# Nanobody design against Tolumonas tRNA 2-thiouridine synthesizing protein B

The target was tRNA 2-thiouridine synthesizing protein B from Tolumonas, or possibly one domain of it. Its site spanned helices, strands and loops, mixing hydrophobic side chains with acids and lysines.

Target sequence: MLHVISSSPFAQTTLQNCLEFMQSDDQLVLVQDAVIATAVDKWSSILGNREVYVLHEDLQARALKAKVGKIITMEGYVDLVVTYGSPLCW

Starting nanobody: QVQLVETGGGLVQPGGSLKLSCAASGSDSKFDSMGWYRQAPGKQRELVATMLSDGSFVSEDSVKGRFTISRDNAKNTVYLQMNSLKPEDTAVYYCNAFLVSGGPREYWGQGTQVTVSS

Folding the sequences together gives this model.
Amino acid sequence: MLHVISSSPFAQTTLQNCLEFMQSDDQLVLVQDAVIATAVDKWSSILGNREVYVLHEDLQARALKAKVGKIITMEGYVDLVVTYGSPLCW
Amino acid sequence: QVQLVETGGGLVQPGGSLKLSCAASGSDSKFDSMGWYRQAPGKQRELVATMLSDGSFVSEDSVKGRFTISRDNAKNTVYLQMNSLKPEDTAVYYCNAFLVSGGPREYWGQGTQVTVSS
């Protein structure tokens, strides 16, 4: 299952809730304000062992540099949806 | 089976230049990203620069203005032009390629040594 988080983990608990809900073969994509989780030490440490995708456009728009995760384009995100089906959005 | 082969490493004096090349074989797919990481002795591997399939790129601040990443999609090859080399750039440089289509997969080269010393 593909999970998509759009809210900052400093504003909402949705990323934490998603991480507790996810199964081992689920995939996680961070978009919009959620991309900050890849760029700060607290959350990059929490995410560090997990395959996490982060949208380049949203990092660039917020002047953030990811410390963890795989940076993808919108085209890469579409490929994930084709592969894993309609996402569960949080 | 996909293989990444790095070339272009070597010994160079401070202020010198090297051009790394990494060719991917065993796949006709356009990789979502191709790029370079490096690992100095006693340190963790770090991203140097990566180029995404749309032509955008990400690079570390310490190499901005000195290193230039480029791709030749027809050859499935990524290049790293390294100018104004410093002793701090001494490391093993690893090619990395990432593909999402058909399920996410990551590939690594064997690494090429870059040594900057007088």

Numbering is sequential along each chain and follows no antibody scheme. All structures were predicted, and every outcome was computed from them rather than measured.

Initially, the binder's CDR2 lay against target His56, Ile71 and Thr73, while CDR3 reached from target Tyr53 and Lys70 to the helix carrying Asp79.

## 1. Val58Lys, Gly102Arg, Glu106Gln

Val58Lys, Gly102Arg and Glu106Gln ranked far worse than the starting design, and no reliable pose emerged. Binder Val58 had rested on target Ile71, Gly102 had grazed target Thr83, and Glu106 had formed a salt bridge with target Lys70. Extra positive charge may have suited this lysine-bearing site poorly.

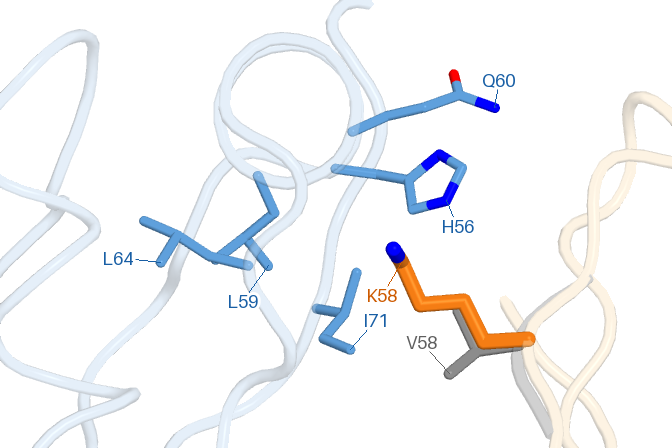
Val58Lys overlaid on the earlier pose, with the old side chain gray, the new one orange, and target residues including His56 and Ile71 blue. Only one of the repeated predictions is pictured each time, with dashes for its possible hydrogen bonds; the description keeps to bonds found in a majority of the models.

## 2. Val100Ile, Ser101Leu

Val100Ile and Ser101Leu in CDR3 were predicted to boost binding, and this mutant became the current lead. Ile100 kept target Asp79 and Leu80 and added Gly76. Leu101 packed on target Asp79 and Val82, where serine had only brushed Asp79. Together, the larger side chains probably covered the helix better. Binder Ser53 and the Gly102 backbone gained hydrogen bonds to target Thr73 and Thr83, respectively, although binder Pro104 left target Tyr53.

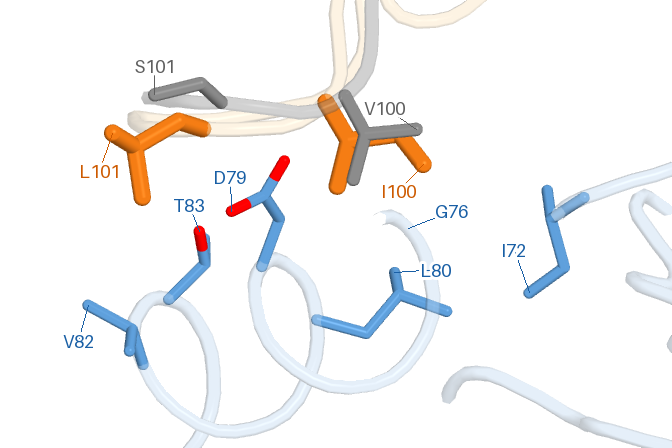
Val100Ile and Ser101Leu with target Gly76, Asp79, Leu80 and Val82.

## 3. Ser53Asp, Leu101Arg, Glu106Asp

Ser53Asp, Leu101Arg and Glu106Asp left predicted affinity about level and were not kept. Arg101 traded packing on target Val82 for a salt bridge to Asp79, and Asp106 preserved the bridge to target Lys70. Possibly offsetting any gain, Asp53 lost serine's hydrogen bond to target Glu75 and sat near the like-charged Asp79, while binder Gly102 lost its backbone bond.

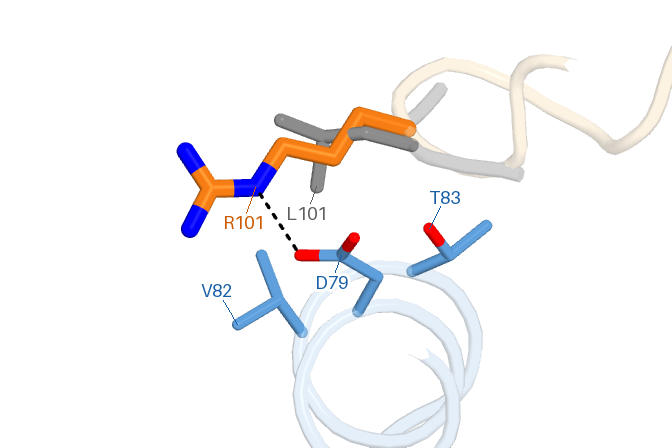
Leu101Arg with target Asp79, Val82 and Thr83.

## 4. Ser53Glu, Leu101Tyr

The mutant carrying Ser53Glu and Leu101Tyr came out behind in the prediction. Glu53 set a negative charge against target Glu75, formerly a hydrogen-bond partner, and Tyr101 held target Val82 but lost Asp79. Either change could have been responsible.

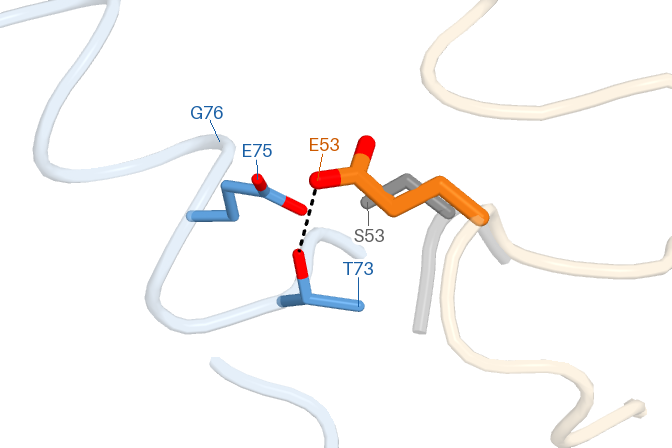
Ser53Glu with target Thr73, Glu75 and Gly76.

## 5. Ser56Thr, Leu101Ile

With Ser56Thr and Leu101Ile, predicted affinity fell sharply. Binder Ser56 had hydrogen-bonded to target His56, and Leu101 had covered target Asp79 and Val82. Both replacements branch near the backbone and may have fitted poorly, but the pose was too uncertain to tell.

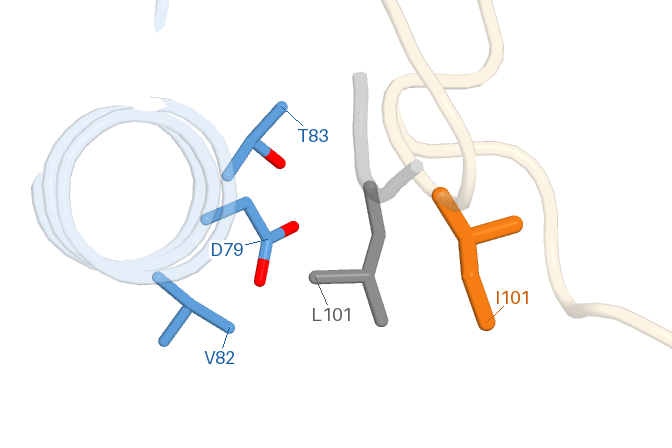
Leu101Ile overlaid on the earlier pose, with target Asp79, Val82 and Thr83.

## 6. Asp54Asn, Phe98Ala, Leu101Tyr

Asp54Asn, Phe98Ala and Leu101Tyr ranked far worse, without a dependable pose. Alanine removed the CDR3 ring that had lain against target Tyr53 and Lys70, a plausible cost. However, the binder residues packing on target Thr73 and on the helix changed too.

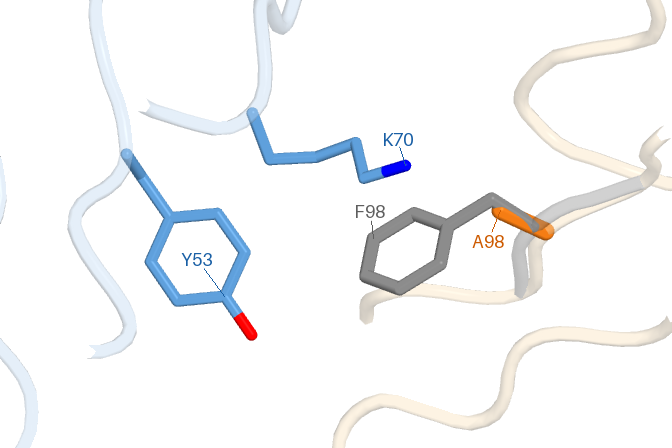
Phe98Ala overlaid on the earlier pose, with target Tyr53 and Lys70.

## 7. Leu52Phe, Asn96Gly

Leu52Phe with Asn96Gly was predicted to diminish binding greatly, and the binder could not be placed confidently. Leu52 had packed on target His56 and Thr73, whereas Asn96 had scarcely reached target Lys70. These contacts did not reveal which mutation mattered.

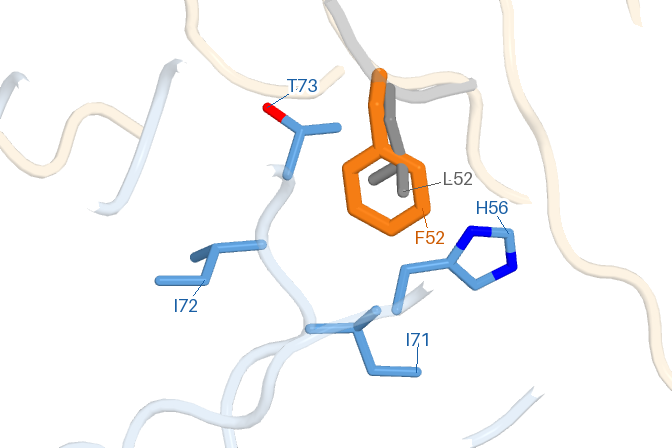
Leu52Phe overlaid on the earlier pose, with target His56, Ile71 and Thr73.

## 8. Ser33Asp, Leu52Phe

Ser33Asp with Leu52Phe came out ahead in the prediction and became the current lead. In CDR1, Asp33 formed a salt bridge with target Lys70, where serine had had no steady partner. Phe52 added target Ile71 to His56 and Thr73. These gains apparently outweighed the contacts that binder Ser53, Val58 and Glu106 lost with target Thr73, Ile71 and Lys70, respectively. The previous mutant's drop may therefore have reflected Asn96Gly or the absence of Asp33.

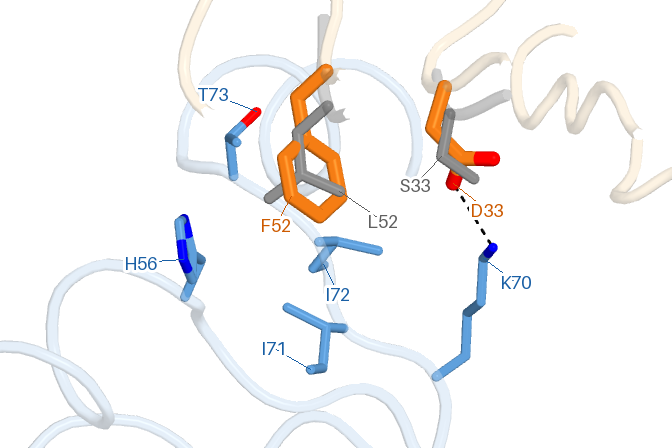
Leu52Phe and Ser33Asp with target His56, Lys70, Ile71 and Thr73.

## 9. Asp33Thr, Ile100Ser

Asp33Thr and Ile100Ser sent predicted affinity steeply down, leaving no trustworthy pose. Threonine lacked the charge that had paired with target Lys70, and serine lacked the hydrophobic bulk that had covered target Gly76, Asp79 and Leu80. Two anchors were probably weakened at once.

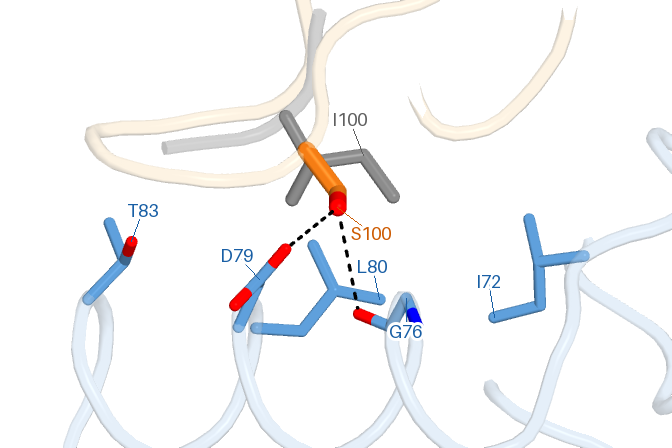
Ile100Ser with target Gly76, Asp79 and Leu80.

## 10. Asp54Asn, Ser56Pro, Leu101Phe

Together, Asp54Asn, Ser56Pro and Leu101Phe ranked far worse. Asn54 removed a like charge near target Glu57 but loosened the packing on Thr73, and Pro56 lost serine's light contacts. Phe101 kept only target Val82, as tyrosine had. Binder Phe57 replaced Val58 against target His56, suggesting that CDR2 had shifted.

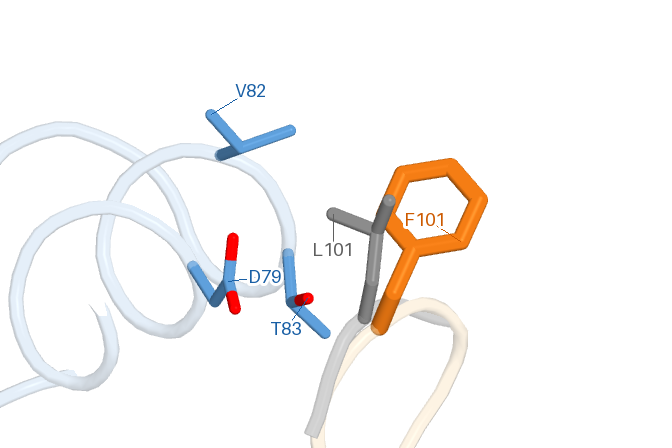
Leu101Phe with target Asp79, Val82 and Thr83.

## 11. Asp54Glu, Pro104Leu

Asp54Glu and Pro104Leu came out far behind in the prediction. Like aspartate, Glu54 packed on target Thr73 near the acidic Glu57, while Leu104 kept target Tyr84 and added Tyr53. The contacts did not explain the drop.

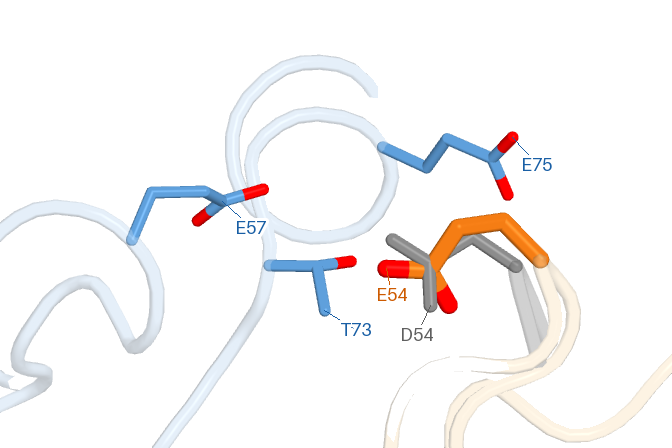
Asp54Glu with target Glu57, Thr73 and Glu75.

## 12. Phe52Ala, Ser56Arg

After Phe52Ala and Ser56Arg, predicted affinity fell far below the current lead's, and the pose was unresolved. Losing the ring against target His56, Ile71 and Thr73 probably hurt. Arginine may also have crowded a spot where serine had only skimmed the target.

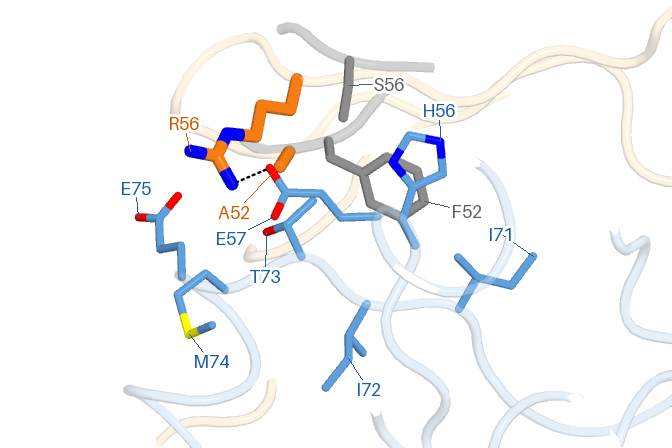
Phe52Ala and Ser56Arg with target His56, Glu57, Ile71 and Thr73.

## 13. Val58Gly, Gly103Leu

Val58Gly and Gly103Leu were predicted to diminish binding severely, with no convincing pose. Val58 had packed on target His56, and Gly103 had lightly touched target Thr83 and Tyr84. Lost CDR2 packing or reduced CDR3 flexibility could have contributed.

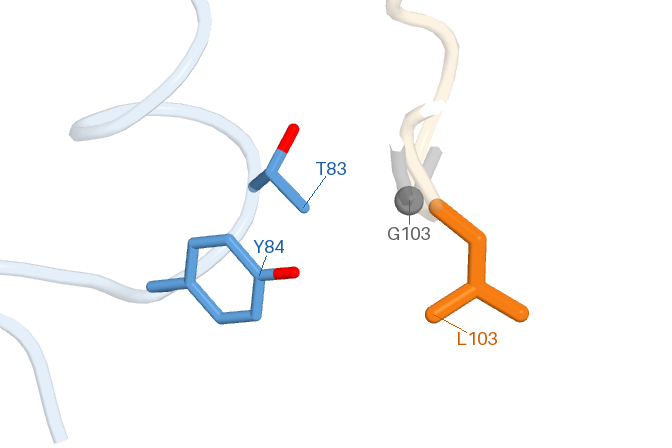
Gly103Leu overlaid on the earlier pose, with target Thr83 and Tyr84.

## 14. Asp32Asn, Ser53Asn, Phe57Tyr

With Asp32Asn, Ser53Asn and Phe57Tyr, predicted affinity rose, and this mutant became the current lead. Asp32 had faced the like charge of target Asp79, whereas neutral Asn32 hydrogen-bonded to target Glu75 and Asp79. Asn53 kept the bond to target Glu75 and added packing there. Tyr57, like phenylalanine, only brushed target His56, and binder Asp54 came off target Thr73. The amides offered the likeliest explanation, although no mutation was tested alone.

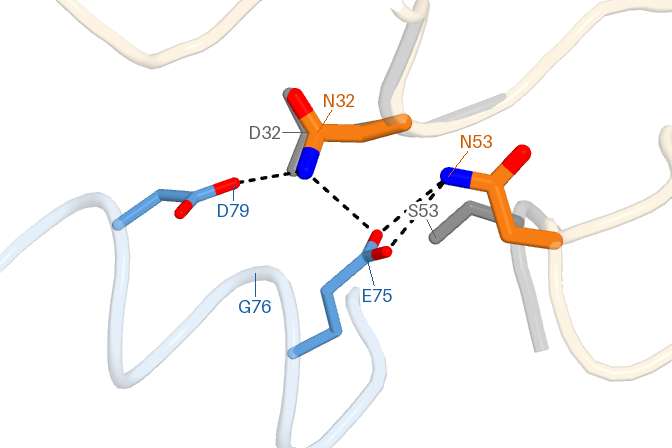
Asp32Asn and Ser53Asn with target Glu75, Gly76 and Asp79.

## 15. Phe52Val, Phe98Glu

The Phe52Val and Phe98Glu mutant ranked far worse. Val52 lost target His56. Glu98 exchanged ring packing on target Tyr53 for a hydrogen bond and formed a salt bridge with target Lys70. Binder Asn32 left its acidic partners for the backbone of target Ile71. The new polar contacts apparently could not repay these losses.

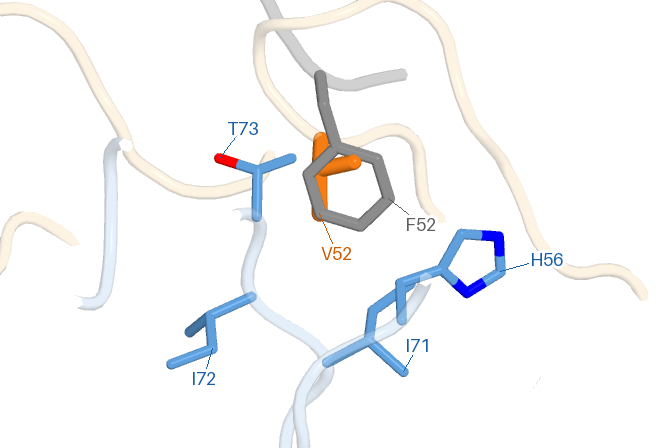
Phe52Val with target His56, Ile71 and Thr73.

## 16. Asp33Glu, Ser56Ile, Gly103Lys

Asp33Glu, Ser56Ile and Gly103Lys were predicted to diminish binding. Glu33 retained the bridge to target Lys70, and Lys103 merely grazed target Thr83. Ile56 packed more fully than serine on target His56 and Thr73, but binder Phe52 lost His56, perhaps through competition for that surface.

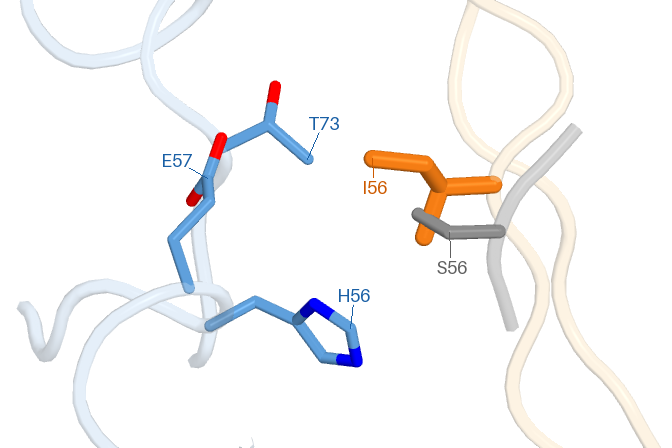
Ser56Ile with target His56, Glu57 and Thr73.

## 17. Asp33Asn, Phe52Gly, Phe98Tyr

Asp33Asn, Phe52Gly and Phe98Tyr came out far behind in the prediction. Asn33 lost the bridge to target Lys70, Gly52 retained only a faint contact with target Thr73, and binder Asn32 lost its bond to target Glu75. Tyr98 kept the ring packing and added hydrogen bonds to target Glu51 and Tyr53, and binder Glu106 regained target Lys70, but these gains seemed insufficient.

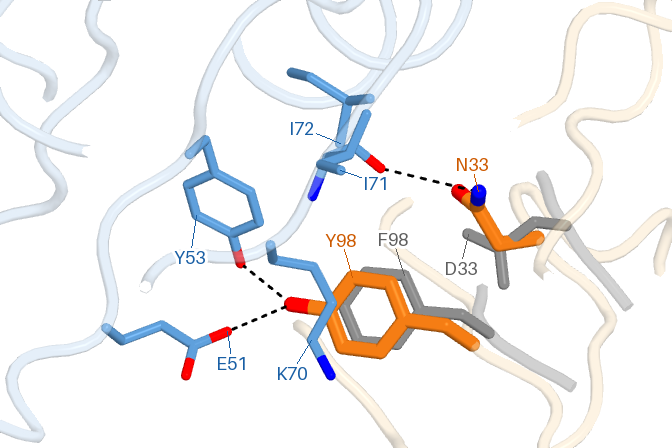
Phe98Tyr and Asp33Asn with target Glu51, Tyr53, Lys70 and Ile71.

## What the predictions favored

Mutant 14 was the best overall and ranked far better than the start, with a confidently predicted interface. It carried Asp32Asn, Ser33Asp, Leu52Phe, Ser53Asn, Phe57Tyr, Val100Ile and Ser101Leu.

Final nanobody: QVQLVETGGGLVQPGGSLKLSCAASGSDSKFNDMGWYRQAPGKQRELVATMFNDGSYVSEDSVKGRFTISRDNAKNTVYLQMNSLKPEDTAVYYCNAFLILGGPREYWGQGTQVTVSS

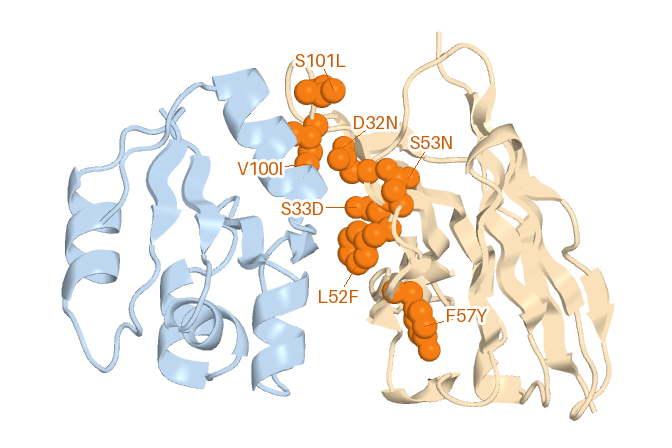
The final complex, with the target pale blue, the binder pale orange, and side chains that differ from the start as orange spheres.

Because mutations came in groups, preferences at single positions remained inferences. The predictions favored aromatic rings at binder position 52, against target His56, Ile71 and Thr73, and at 98, against target Tyr53 and Lys70. Along the target helix from Gly76 to Thr83, they favored aliphatic Ile100 and Leu101, supported by a backbone hydrogen bond from Gly102. The preferred polar residues were aspartate at binder position 33 for target Lys70, and neutral hydrogen-bond donors at 32 and 53 for the acidic patch of target Glu75 and Asp79.

The predictions argued against shrinking the hydrophobic anchors, removing the charge at binder position 33, placing acids beside the acidic patch, or putting a ring at 101. Every mutant that altered binder Asp54, Ser56, Val58 or Gly103 also ranked worse, so even lightly contacting positions called for caution.